Target, elongation factor Ts: MAIALADIKKLRDMTSAGMMDCKKALEEAEGDFKRAVEILREKGKSTLAKRGDNETTQGAVLSRVNGGKAILVCLGCETDFVAATPDFKTLAASIADTAIAEFPADLEALKAAKAADGYSLDENITNQAGKTGEKHVLAY

Starting minibinder: SLKDFKRFVKALEEQAKRLFKFLIEKKIKDQILITVKEEGDSYRLTANIKKGNGEKVTFELKNITKELVKNKGKGIAEYVKNQLIRLALQ

Predicted starting complex, target first:
């Protein structure tokens, strides 16, 4: 199985590891980015220092205004590299857009609210966390 | 005016970033939703908090007049952040 150059470059940009190390990590992980990052961390090849306690340390804070209404939401993740990705930023924006449109009364209602794609925010957060292998935490 | 309200929301956003940094540094897993809604000639701010242990707490600030938003919006935003920090520490 060939690992795409774009995926290797993406992992390198996330971890600052060498291109060959990223390629090997992706091959060992069979294309799974979360496993590849873990492999690089275990081998001490990532500049992302070991994160043994692995709590949410990064995220995005967004606000939206619509007339006389406003909301503020936060989507957390484990690394600044994930927080910088287009996918994370798109998810955060979708949460904020859904929140201002639905104007939920509490966090449970926010998580159950349906984004423009028809899936709940809770479902979209779970799916995104599965793709990156990182915890994503809605709300702060 | 809408311009004044947007500036107030931006000040709230800036304070929310400080709150988020505080929660991370203290490893507090509280989840917070902040909404602001116009009611008549003033605003109501509501913060719905789910604490790490599952407890739900609501902080609310009523009668934020449009004059207060225009003249003291940054101060109100800082006050809200400070109160949410106090609730997070309970």
């Amino acid at each position: 199985m060939a690992i795409a150059l774009a995926d290797i470059k993406k992992l390198r940009d996330m971890t600052s590891a060498g291109m060959m190390d990223c390629k090997k990590a992706l091959e060992e992980a069979e294309g799974d980015f979360k496993r590849a990052v873990e492999i690089l961390r275990e081998k001490g090849k990532s500049t992302l220092a070991k994160r043994g306690d692995n709590e949410t340390t990064q995220g995005a804070v967004l606000s939206r205004v619509n007339g006389g209404k406003a909301i503020l939401v936060c989507l957390g993740c484990e690394t600044d590299f994930v927080a910088a990705t287009p996918d994370f930023k798109t998810l955060a924006a979708s949460i904020a857009d859904t929140a201002i449109a639905e104007f939920p009364a509490d966090l449970e209602a926010l998580k159950a609210a349906k984004a423009a794609d028809g899936y709940s925010l809770d479902e979209n957060i779970t799916n995104q966390a599965g793709k990156t292998g990182e915890k994503h935490v809605l709300a702060y | 005016s809408l311009k004044d309200f947007k500036r107030f929301v931006k000040a709230l956003e800036e304070q929310a970033k400080r709150l988020f940094k505080f929660l991370i540094e203290k490893k507090i897993k509280d989840q917070i939703l902040i909404t602001v809604k116009e009611e008549g000639d003033s605003y109501r701010l509501t913060a719905n908090i789910k604490k790490g242990n599952g407890e739900k707490v609501t902080f609310e600030l009523k009668n934020i007049t449009k004059e207060l938003v225009k003249n003291k919006g940054k101060g109100i935003a800082e006050y809200v952040k400070n109160q949410l920090i106090r609730l997070a520490l309970q």

All structures and binding effects here were computed rather than measured, and may be mistaken.

## Variant 1

With binder mutations L12Q and E13R, predicted binding stayed about the same, so the starting design remained the reference. In the first helix, Q12 still touched target L72, and R13 kept a hydrogen bond to target S63. A long polar side chain may have mattered more at position 13 than its charge.

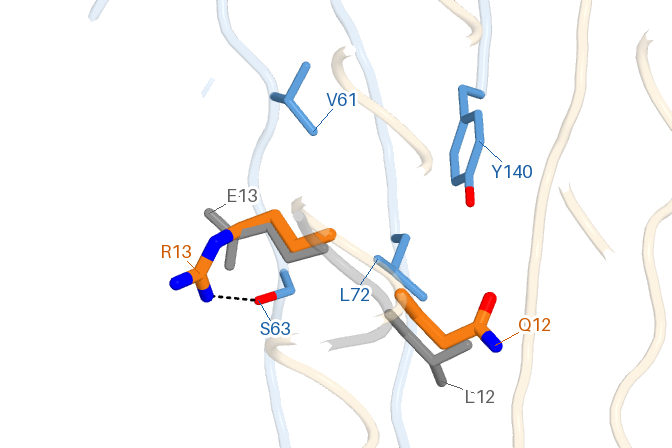
L12Q and E13R near target S63 and L72, with old side chains gray, new ones orange and target residues blue. Throughout, dashed lines are the polar contacts of just the one model drawn; a bond that most other predictions lack is treated as absent in the text.

## Variant 2

Next came I32V, and predicted affinity improved, making this the reference. The smaller side chain, on the binder's first strand, still rested against target Y140, while binder Q31 lost contact with target L107. These contacts did not explain the gain.

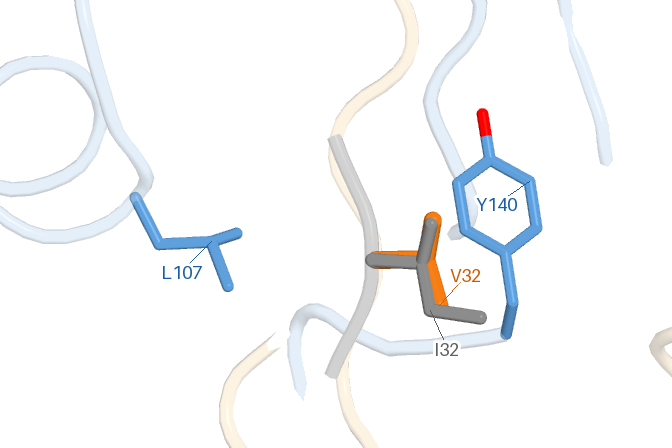
I32V near target L107 and Y140.

## Variant 3

A16L, K17R and L33V were predicted to leave the binder far less able to bind. V33 met target I71 in place of D106 and L107. In the helix, L16 pressed against target V61 and L72, and R17 bonded to the target Q58 backbone, but F20 lost target G59 and V61. Either helix crowding or the shorter strand residue could have been responsible.

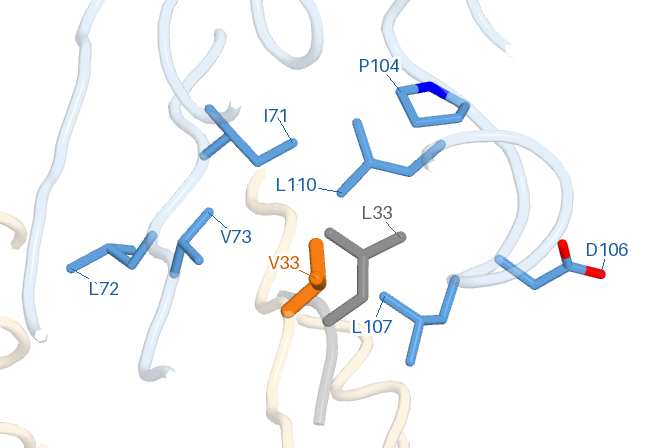
L33V near target I71, D106 and L107.

## Variant 4

The E13S, D30W variant was expected to bind less strongly than the reference. Serine, apparently too short, lost glutamate's hydrogen bonds to target S63. That may have outweighed a new backbone hydrogen bond from loop residue W30 to target Y140.

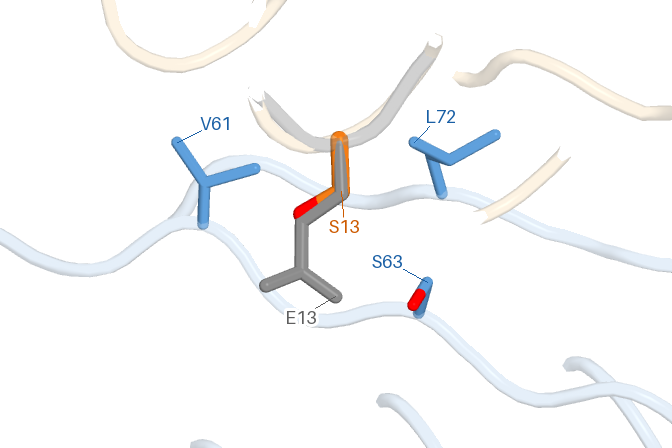
E13S near target S63, with the old binder laid onto the new pose.

## Variant 5

With F20R and T35I included, the binder was predicted to outbind the reference, and replaced it. R20 kept phenylalanine's contacts with target C74 and Y140 while donating hydrogen bonds to the target backbone at T56 and Q58, which phenylalanine cannot do. I35 touched target I71 and F103 as threonine had, and binder K27 gained a salt bridge to target E55.

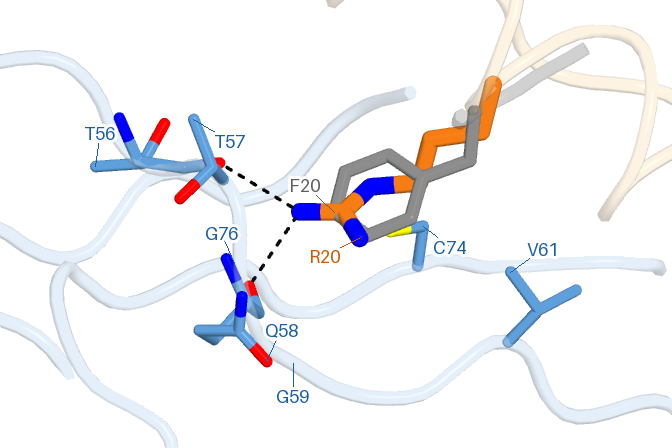
F20R near target T56, Q58 and C74.

## Variant 6

For K10D with K37V, modelled binding was essentially unchanged, and neither was kept. Helix position 10 had no stable target contact with either charge. On the strand, V37 lay against target F103 as lysine had, suggesting that this contact needed no charge.

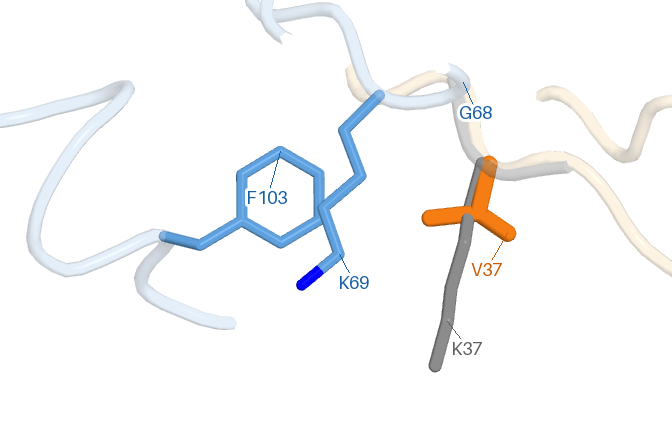
K37V near target K69 and F103.

## Variant 7

E13I, I24L and V36F came together, and predicted affinity fell sharply. In the reference, E13 bonded to target S63, I24 touched target T57, and V36 paired with the target A70 backbone. The variant could not be placed reliably on the target, so its contacts offered no explanation.

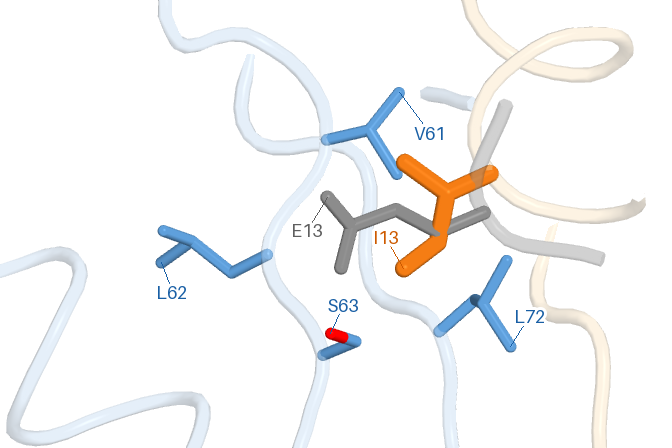
E13I near target V61, S63 and L72.

## Variant 8

I24K and Q31E were computed to leave the binder less able to bind. Strand residue E31 formed a salt bridge with target K111, but K24 gave up isoleucine's contact with target T57. Binder R20 also lost its bond to target T56, and binder K27 its bridge to target E55. Loosening around the helix end may have cost more than the new charge pair returned.

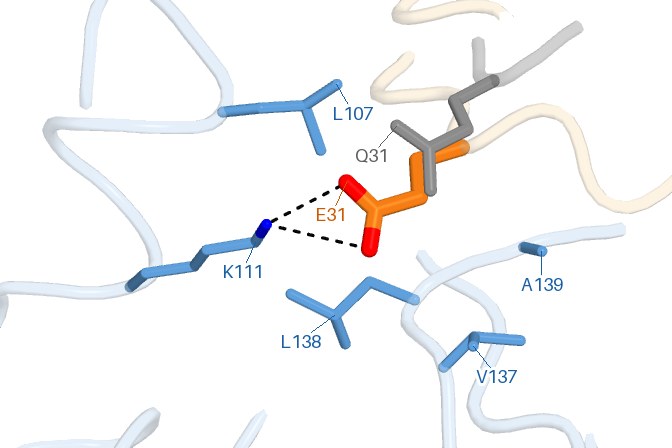
Q31E near target L107, K111 and L138.

## Variant 9

The K6R, V36Y variant was predicted to bind far less strongly. R6 still touched target V65, and Y36 kept its backbone bond to target A70 while packing against it. Binder E13 lost its bond to the target S63 backbone. The bulky ring may have shifted the binder, though the contacts hardly explained so large a drop.

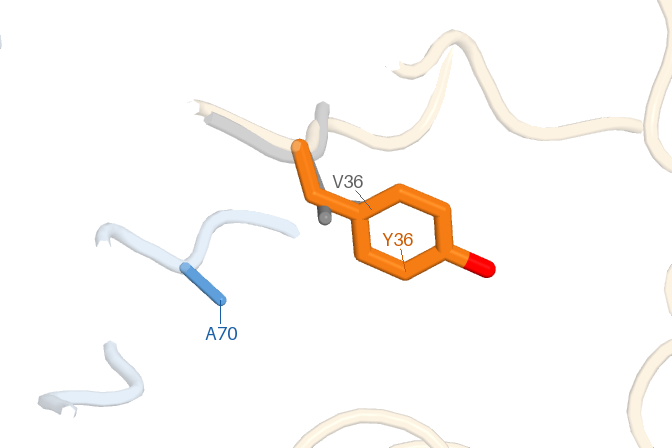
V36Y near target A70.

## Variant 10

With the reversion I35T, the binder was expected to track the reference closely, and I35 stayed. Both side chains are branched near the backbone, and both touched target I71 and F103. This pointed to F20R as the source of the gain in variant 5.

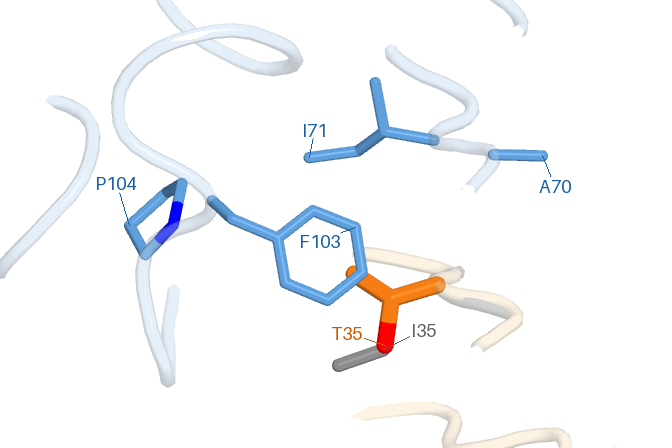
I35T near target I71 and F103.

## Variant 11

For R20Y, K27Y and N48K, predicted binding deteriorated greatly. Y20 packed broadly and bonded to the target backbone at Q58 and C77, but not T56. Y27 lost the salt bridge to target E55, and K48, on the second strand, lost asparagine's bond to the target A105 backbone. The costs of these polar losses could not be separated.

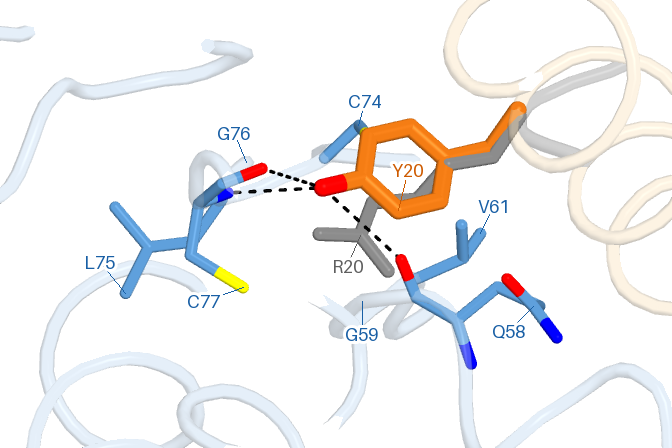
R20Y near target Q58, C74 and C77, with the old binder laid onto the new pose.

## Variant 12

D30P, V32I and K37V followed. Predicted affinity improved, and all three entered the reference. P30 gained a backbone hydrogen bond to target Y140, perhaps because proline stiffened the loop, and neighbouring Q31 engaged target L107 and K111. I32 and V37 preserved the contacts with target Y140 and F103, respectively. Proline was a plausible contributor but was not tested alone.

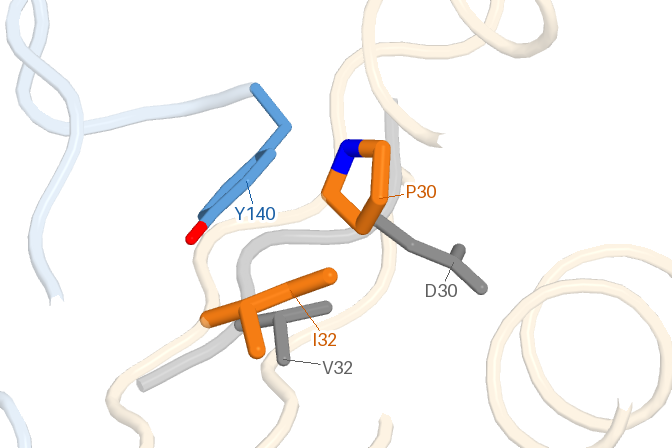
D30P and V32I near target Y140.

## Variant 13

I28F and Q31R were modelled as weakening the binder's hold. R31 replaced a hydrogen bond to target K111 with a probably repulsive pairing of positive charges, and binder P30 lost its bond to target Y140. In the loop, F28 found no lasting partner.

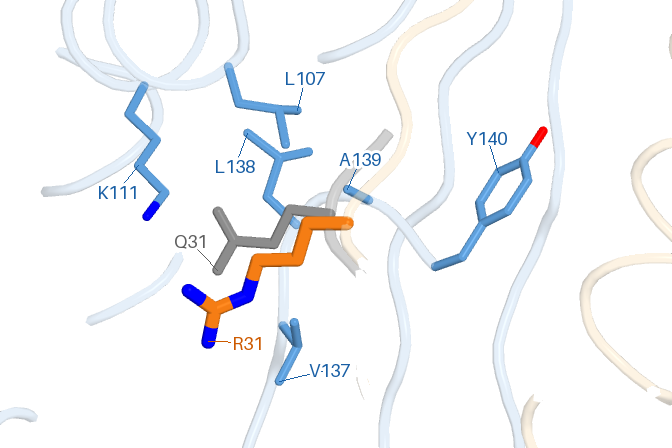
Q31R near target K111 and A139.

## Variant 14

The E13L, I35F variant was expected to bind much less strongly. L13 lay against the target strand around S63, but its nonpolar side chain could not replace glutamate's hydrogen bonds. F35 still met target I71 and F103, while binder V36 lost its packing against target A70, so added bulk may also have hurt.

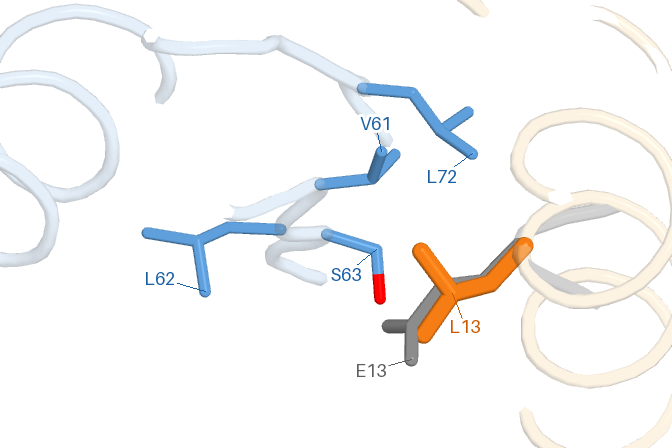
E13L near target V61, L62 and S63.

## Variant 15

With R20Q alone, the binder was predicted to fall far short of the reference. Q20 touched target G59 and V61, giving up the backbone bonds to target T56 and Q58 and the contacts with target C74 and Y140. Binder A16 and L19 also lost target Y140. Polarity without arginine's reach and charge seemed insufficient.

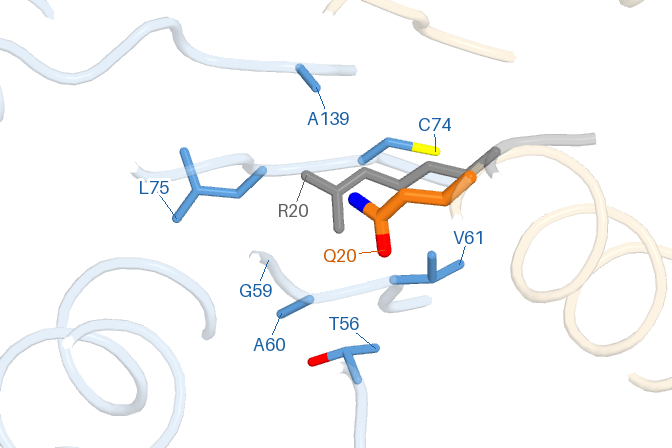
R20Q near target T56, G59 and V61.

## Variant 16

For R20V, P30D and I35L, computed binding dropped steeply. V20 touched target G59, V61 and C74 but lacked arginine's hydrogen bonds, and D30 lost the backbone bond to target Y140. L35 kept isoleucine's partners and added target A105, making positions 20 and 30 the likelier causes.

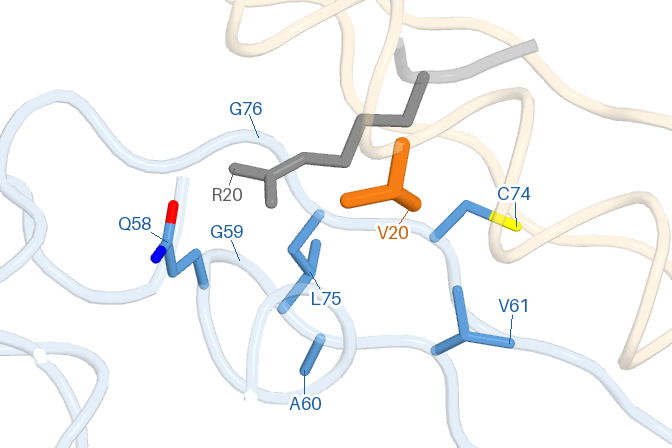
R20V near target G59, V61 and C74.

## Variant 17

L2E and L33D were paired, and predicted affinity worsened greatly, with no dependable bound structure. L2 had touched target G67, and L33 had sat among target I71, D106 and L107. Aspartate would probably suit that partly hydrophobic, partly acidic patch poorly, although its effect was not isolated.

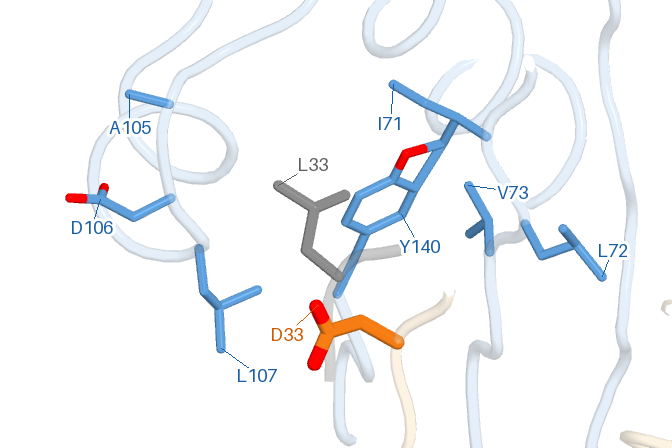
L33D near target I71, D106 and L107.

## Variant 18

K27R and I32F were predicted to leave the binder much less able to bind. R27 lost the bridge to target E55 despite keeping its charge. F32 left target Y140 to contact target C74 and bond with its backbone, while binder E13 lost part of its hold on target S63. The larger ring may have displaced the helix.

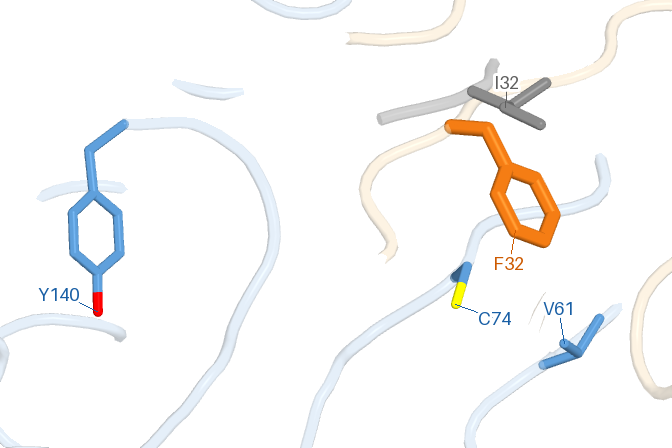
I32F near target C74 and Y140.

## Final design

Variant 12 was best overall, with predicted binding far better than the start. It carried F20R, D30P, T35I and K37V, position 32 having returned to isoleucine.

Final sequence: SLKDFKRFVKALEEQAKRLRKFLIEKKIKPQILIIVVEEGDSYRLTANIKKGNGEKVTFELKNITKELVKNKGKGIAEYVKNQLIRLALQ

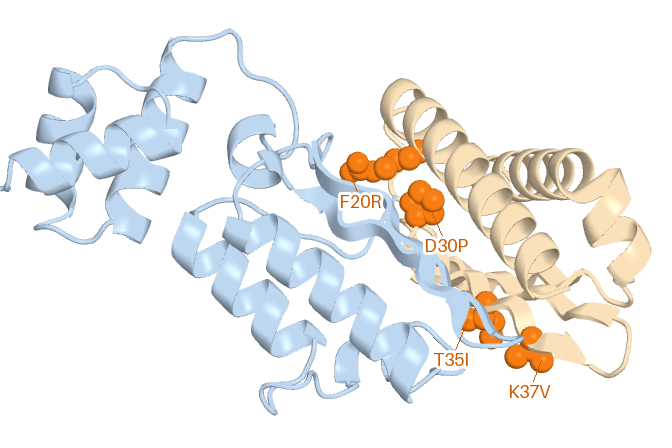
The final complex, with the target pale blue, the binder pale orange and side chains changed from the start as orange spheres.

## What the predictions favored

The predictions favored a binder strand whose I34, V36 and E38 backbone paired with target L72, A70 and G68, with a helix packed alongside. On that helix they favored arginine at 20, reaching the target T56 and Q58 backbone, and a long polar residue at 13 for target S63. Around target Y140 they favored proline at 30 and valine or isoleucine at 32. Threonine or isoleucine served at 35, and lysine or valine at 37.

The clearest change to avoid was R20Q. Combined mutations also argued, less directly, against other replacements at 20, short or nonpolar residues at 13, aromatic rings at 32, 35 or 36, a charge at 31, and giving up binder I24, K27, L33 or N48.